Client: The target is D,D-heptose 1,7-bisphosphate phosphatase from Mucispirillum: MNELKPVVFLDRDGTINYDAGYINDIDNFIMYPYAAQAVRMLNINGFLVVVITNQSGLARGFFTEDTLSEIHNKMVQDLKKQGAEIDGIYFCPHDPNAKVEKYKSVCSCRKPETGLIDMALKELNIDKSRMYFIGDKHSDIMAGYKSGCKTIMVKTGYGKGDLINKSHKWEVKPDKIADTLLDGVKLILKKQI

The starting minibinder is: MTKLEEAILFEKYSDEMLAIKAKLREGGLSEEERKKLKKRAKELEAWFKATGHEEQLEYFKDD

Modelled complex:
Amino acid sequence: MNELKPVVFLDRDGTINYDAGYINDIDNFIMYPYAAQAVRMLNINGFLVVVITNQSGLARGFFTEDTLSEIHNKMVQDLKKQGAEIDGIYFCPHDPNAKVEKYKSVCSCRKPETGLIDMALKELNIDKSRMYFIGDKHSDIMAGYKSGCKTIMVKTGYGKGDLINKSHKWEVKPDKIADTLLDGVKLILKKQI
Amino acid sequence: MTKLEEAILFEKYSDEMLAIKAKLREGGLSEEERKKLKKRAKELEAWFKATGHEEQLEYFKDD
Repeated sequence: MNELKPVVFLDRDGTINYDAGYINDIDNFIMYPYAAQAVRMLNINGFLVVVITNQSGLARGFFTEDTLSEIHNKMVQDLKKQGAEIDGIYFCPHDPNAKVEKYKSVCSCRKPETGLIDMALKELNIDKSRMYFIGDKHSDIMAGYKSGCKTIMVKTGYGKGDLINKSHKWEVKPDKIADTLLDGVKLILKKQI
Repeated sequence: MTKLEEAILFEKYSDEMLAIKAKLREGGLSEEERKKLKKRAKELEAWFKATGHEEQLEYFKDD
């Protein structure tokens, strides 16, 4: 029947695409030049690739779910043009201080909570012994750690700043640090993590 | 400025602002160094406002 596959969970902003704040327009969604290559390398090596993203801009009223869907369709299409595929996209719209009332919540899905990963585990045939999380924030590292992932922090997006300014406070450190998503993927594929 | 150039600067200036905040928090700076960093922080704040990224300033509050 369906074989269980290893998975790499990816943050979106600052990992796949340049972090430009609350991205509310498809023209502001710009992937790093190596992003498609990194995803394609995972695809070719039998990994599921799953996007796990906090999108509190919905809660803040900066954009709508329709706009977010357009951005994610652009991401998928731009990747597909370069032979790369995403196997799932999961987002958290919530913020306990939301301006938009329907998203005002202390939820189980906003990273560092594991709810989005839990949804992926329920919906996809994932080998739980071979899971990785790559992201640019400590909340990515914690969500991955809590879920049993090996964790890689990248220095793009917020990663470099957080490593310099905040990492002394972290009880759980990333298992590896990489300059970019592509470098992080190479660590996984070379079994150096 | 292109969208790509703006995205690159957004990340660069966010990192710079966090570094400035960390240095100001740690102390051990001369008065001249402190004034220089505070001036640069104000310049960066103006850039975020001028480019439509004022919401990013909240990120710097929760060091």

Consultant: Every structure and change in binding I describe is computed, not measured.

Client: What do the binder edits L4E and Q56F do?

Consultant: Predicted binding is reduced, and the mutant has no reliable pose. L4 rests against target Y18, while Q56 hydrogen-bonds to target Y158. Glutamate puts charge on a hydrophobic contact and phenylalanine cannot form that bond, so either could be responsible.

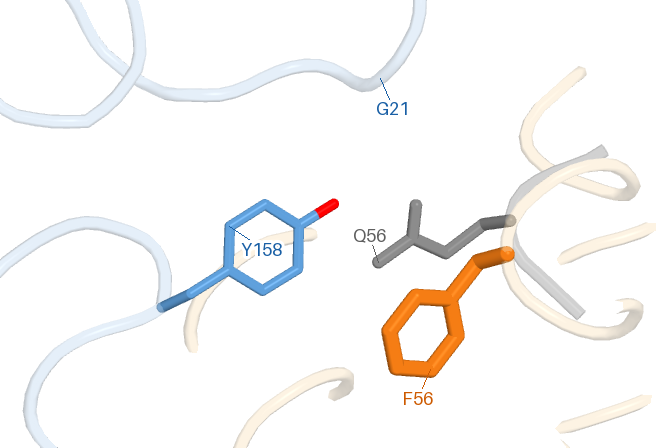
Q56F laid onto the earlier pose near target G21 and Y158, with the old side chain gray, the new orange and target residues blue. Throughout, dashed lines are the polar contacts of just the one model drawn; only those that persist from model to model count as bonds in the text.

Client: And L18N with A19K?

Consultant: The modelled interface improves, making this the template. N18 keeps leucine's contact with target G161 and hydrogen-bonds to target N165 through both backbone and side chain, suggesting a polar group suits this spot. K19 makes no lasting contact. Binder R25 also reaches N165, and binder D15 pairs with target K160.

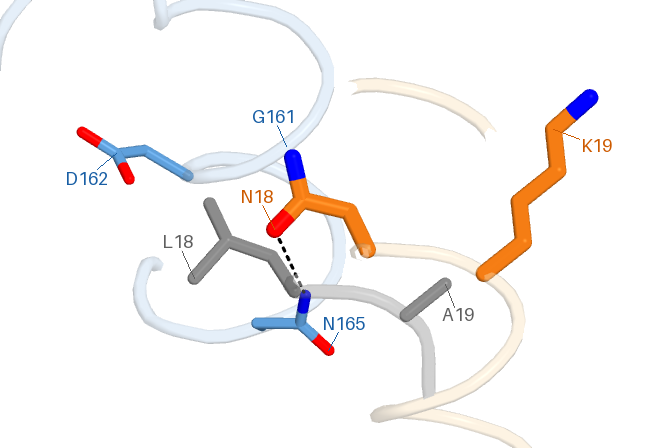
L18N and A19K beside target G161, D162 and N165.

Client: What about K3V and Q56M?

Consultant: They are predicted to be severely damaging, leaving no dependable pose. Valine cannot reproduce K3's hydrogen bond to target N28, and methionine is a poor substitute for Q56 in bonding to target Y158.

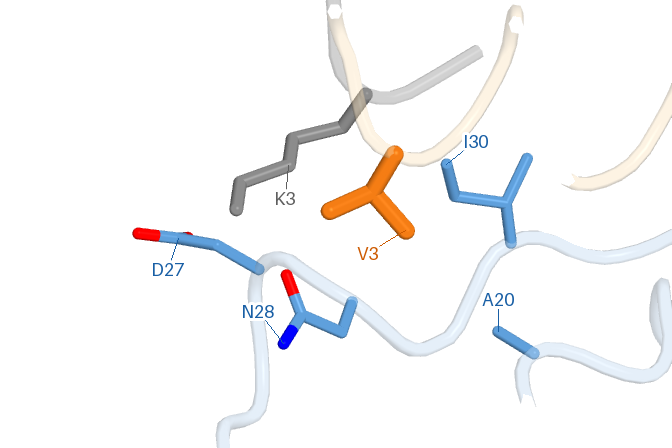
K3V near target D27, N28 and I30.

Client: Suppose Q56M comes with I8L and K49R?

Consultant: Predicted binding is essentially unchanged, so the template stays. L8 lies against target Y18 as isoleucine does, and position 49 remains off the interface. M56 touches target Y158 without the hydrogen bond. That bond seems dispensable, which points toward K3V in the previous mutant.

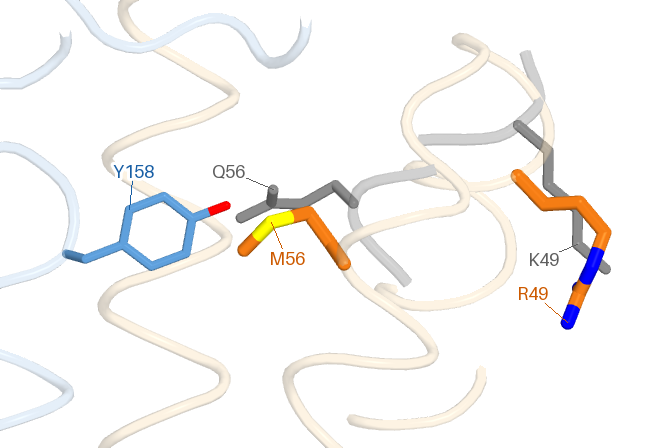
Q56M and K49R, with target Y158.

Client: How do A22G and Y59F fare?

Consultant: The modelled interface deteriorates. Without its hydroxyl, residue 59 loses the hydrogen bond to target D162 and only grazes target Y158, and the binder shifts. A22 has little contact to lose, though glycine may loosen the first helix.

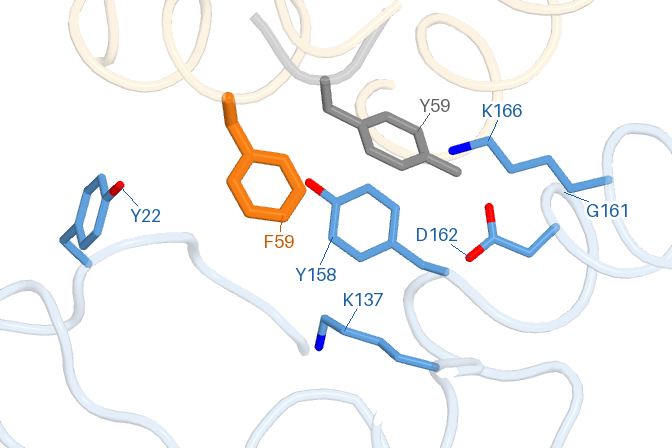
Y59F near target Y22, Y158 and D162.

Client: And N18H with R25Q?

Consultant: This mutant is expected to be a much weaker binder, with no trustworthy pose. Both original residues hydrogen-bond to target N165. A bulkier ring and a shorter side chain may each miss that partner.

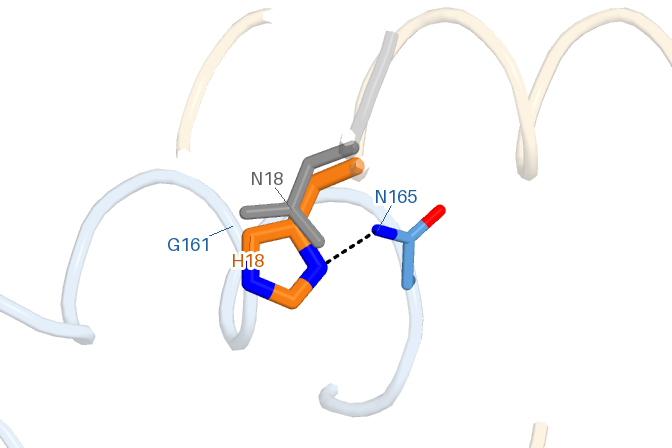
N18H beside target G161 and N165.

Client: What happens with I8L, E11H and A22I?

Consultant: The combination is computed to be highly unfavorable, and no clear pose emerges. I8L has appeared without overall harm, and A22 is peripheral. I suspect E11H, since the glutamate hydrogen-bonds to target Y32 and the backbone of target D19.

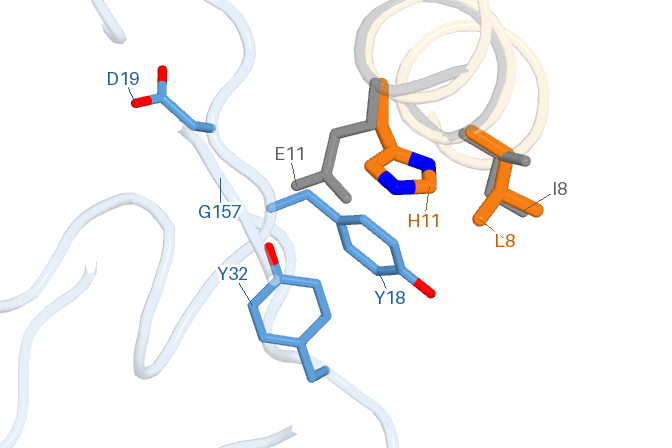
E11H and I8L laid onto the earlier pose near target Y18, D19 and Y32.

Client: What about I8K and K21R?

Consultant: Predicted binding is improved, and both edits enter the template. K8 still leans on target Y18, presumably through its hydrocarbon stem, while R21 only brushes target N165. Binder E11 and N18 each lose a hydrogen bond, so the contacts do not explain the gain.

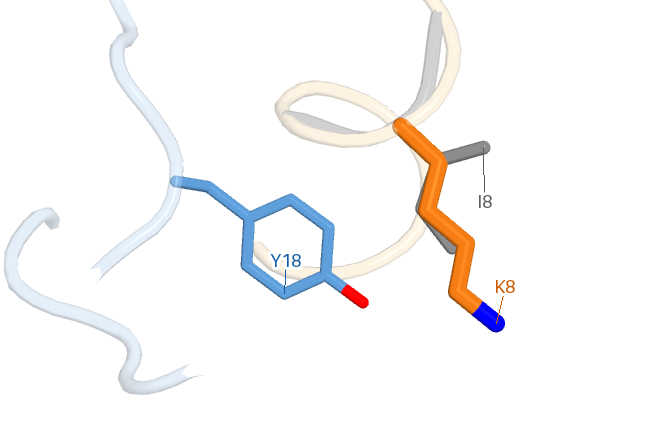
I8K against target Y18.

Client: And K19M with Y59A?

Consultant: The modelled interface deteriorates sharply. Alanine gives up the bond to target D162 and most of the contact with target Y158, and binder N18 and R25 lose bonds to target N165. K19 is marginal, so the missing tyrosine is the likelier cause.

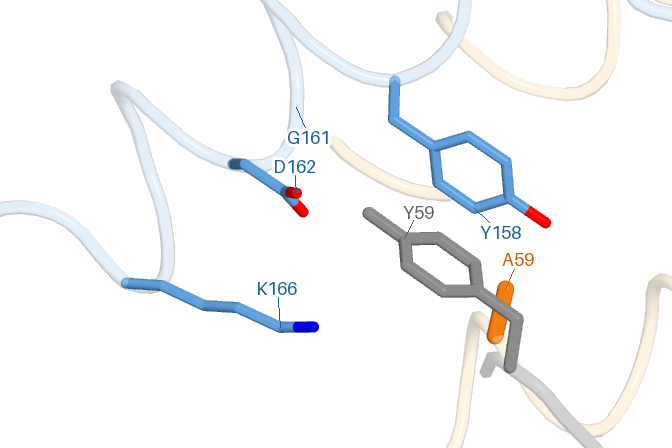
Y59A facing target Y158 and D162.

Client: How about L4M, E11A and E58S?

Consultant: Predicted binding is greatly reduced. M4 keeps target I30 but leaves target Y18, and A11 loses both Y18 and the hydrogen bond to target Y32. Position 58 has no stable contact either way, so the first helix probably accounts for the loss.

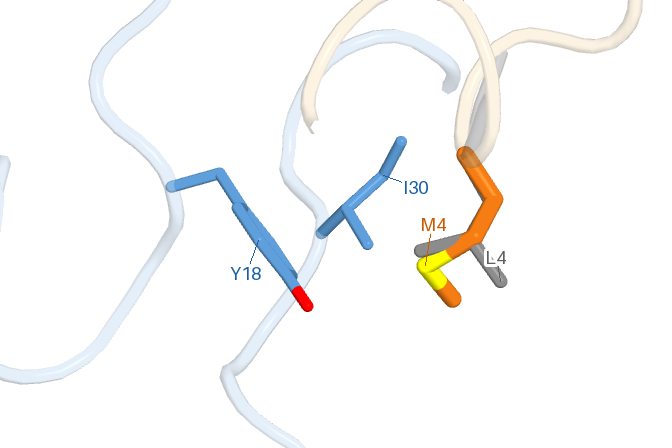
L4M near target Y18 and I30.

Client: What do A7L and Y59I do?

Consultant: They are predicted to be very damaging, with no credible pose. Leucine may crowd the place where A7 meets target Y18, and isoleucine cannot hydrogen-bond to target D162.

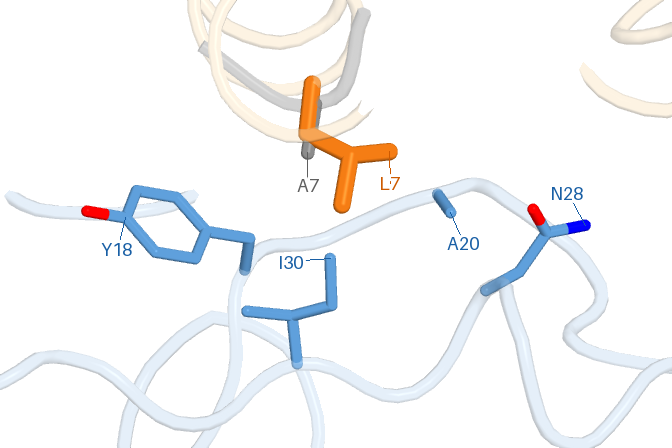
A7L among target Y18, A20, N28 and I30.

Client: And F10Q with Y59N?

Consultant: This mutant is expected to be a weaker binder. Q10 trades phenylalanine's packing on target D19 and A20 for a hydrogen bond to D19's backbone. N59 bonds to target Y158 but no longer to D162. The new polar contacts apparently do not make up for the two rings.

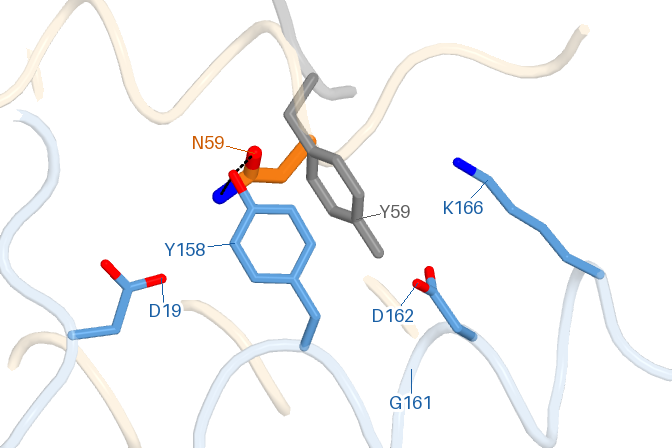
Y59N near target Y158 and D162.

Client: What about M17A, T51A and Q56Y?

Consultant: The modelled interface improves greatly, and this becomes the template. A17 makes no contact, A51 skims target A20 and G21, and Y56 gives up glutamine's hydrogen bond, only grazing target Y158 and N165. The binder shifts, however: its F10 moves onto target G157 and Y158, and its E11 gains target T156. The new seating may explain the gain, though no single edit can be credited.

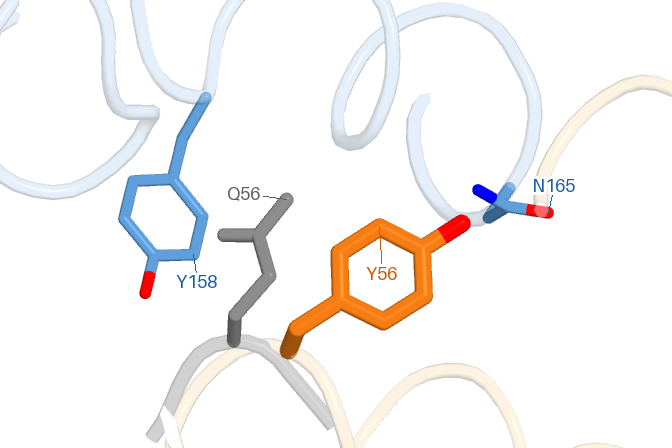
Q56Y near target Y158 and N165, with the old binder laid onto the new pose.

Client: How do R21V and H53W fare?

Consultant: They are computed to be strongly unfavorable. In the shifted pose, R21 hydrogen-bonds to target N165, and H53, in a binder loop, bonds to target Y158 and the backbone of target D19 and G21. The replacements still touch the target but make none of these bonds, so bulk alone seems insufficient.

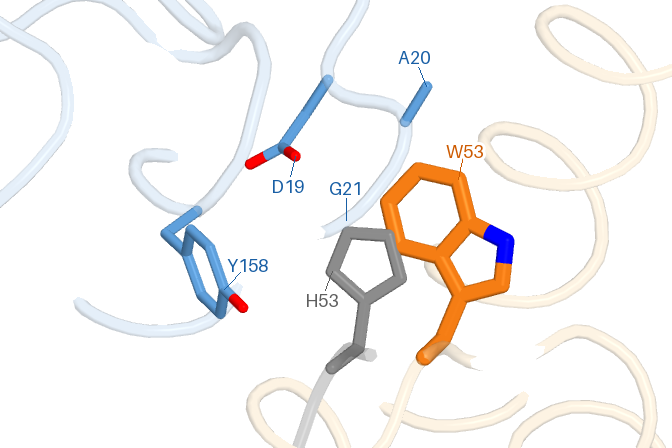
H53W beside target D19, A20, G21 and Y158.

Client: And N18H with E54L?

Consultant: Predicted binding is sharply reduced. H18 touches target G161 but loses asparagine's contact with target I164 and bond to N165. L54 abandons target Y22, which the glutamate both touches and hydrogen-bonds. Either loss could matter.

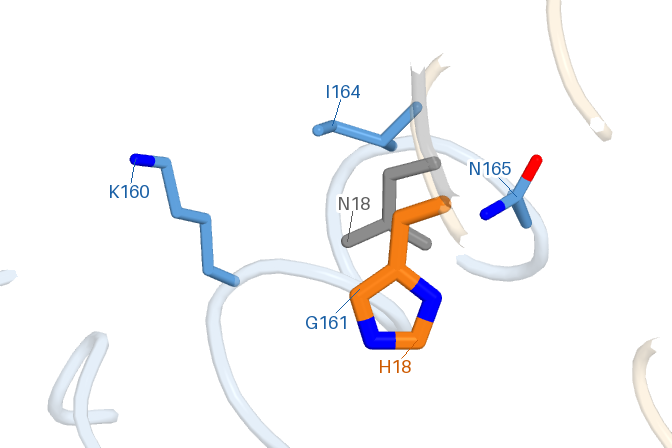
N18H near target G161, I164 and N165.

Client: What happens with E11G, R21A and E55G?

Consultant: The mutant is expected to be a far weaker binder, with no convincing pose. It strips away E11's bonds to target Y32 and G157, R21's bond to target N165, and E55's salt bridge with target K137. Two glycines may also destabilize the helices.

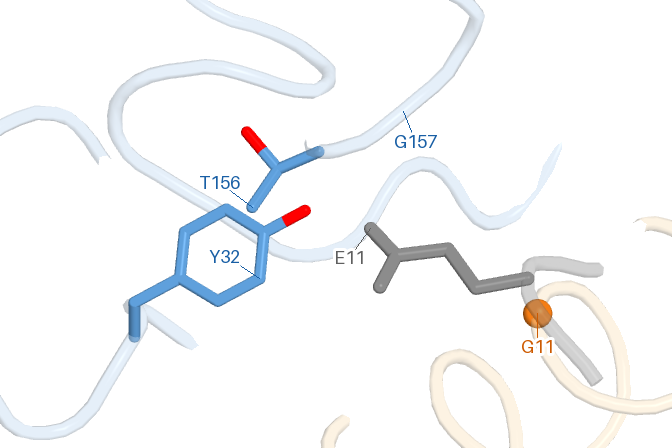
E11G laid onto the earlier pose near target Y32, T156 and G157.

Client: How about E55Y and Y59T?

Consultant: The modelled interface deteriorates badly. Y55 still lies against target K137 and Y158 but cannot form the salt bridge. T59 retains only target K166, whereas tyrosine also touches target G161, D162 and N165 and hydrogen-bonds to Y158 and D162.

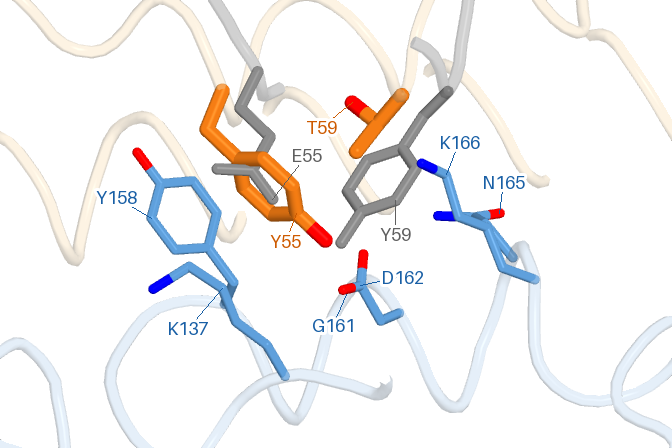
Y59T and E55Y near target K137, Y158, D162 and K166.

Client: And E11K, H53R and Y59R?

Consultant: Together they are predicted to be highly damaging. K11 bonds to the backbone of target K155 and G157 but loses target Y32. R53 and R59 form salt bridges with target D19 and D162, yet the original backbone bonds disappear and R59 sits near the like-charged target K166. Pairing charges apparently cannot replace the earlier fit.

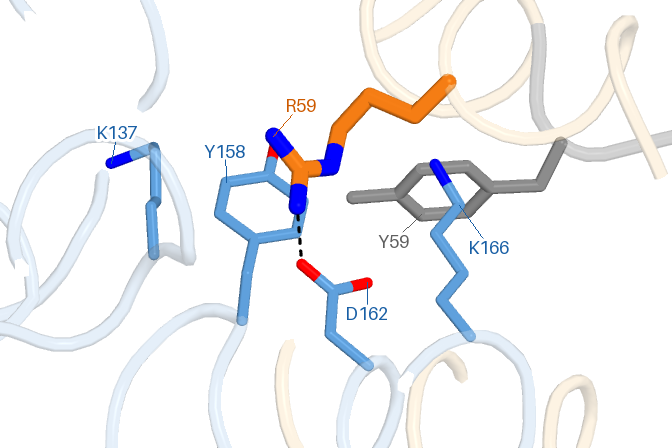
Y59R near target Y158, D162 and K166, with the old binder laid onto the new pose.

Client: Which design comes out best?

Consultant: The one carrying I8K, M17A, L18N, A19K, K21R, T51A and Q56Y. It has a confidently modelled interface and is expected to be a much stronger binder than the start: MTKLEEAKLFEKYSDEANKIRAKLREGGLSEEERKKLKKRAKELEAWFKAAGHEEYLEYFKDD

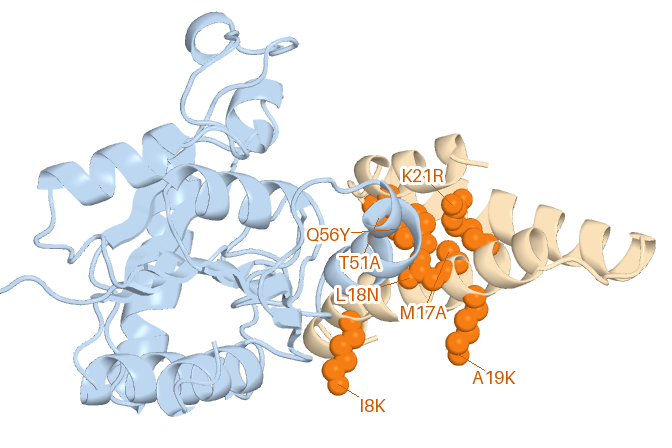
The final complex, with the target pale blue, the binder pale orange and changed side chains as orange spheres.

Client: What does this target want from a binder?

Consultant: Edits come in groups, so each preference is an inference. On the first helix, the predictions favor L4, a small A7 and the stem of K8 against target Y18, with K3 bonding to target N28. They favor an aromatic F10 over target G157 and Y158, E11 bonding to target Y32, an acidic D15 opposite target K160, and polar N18 and R21 at target N165.

Further along, they favor H53 against the target's D19–G21 backbone, E54 at target Y22, and acidic E55 and D62 facing target K137 and K166/K169, respectively. Y59 appears to need both ring and hydroxyl around target Y158 and D162. Positions 8 and 56 allow more variety.

Avoid replacing E11 or Y59, putting histidine at 18, or trading fitted hydrogen bonds for bulk or extra positive charge: the mutants that alter those key residues all have reduced predicted binding.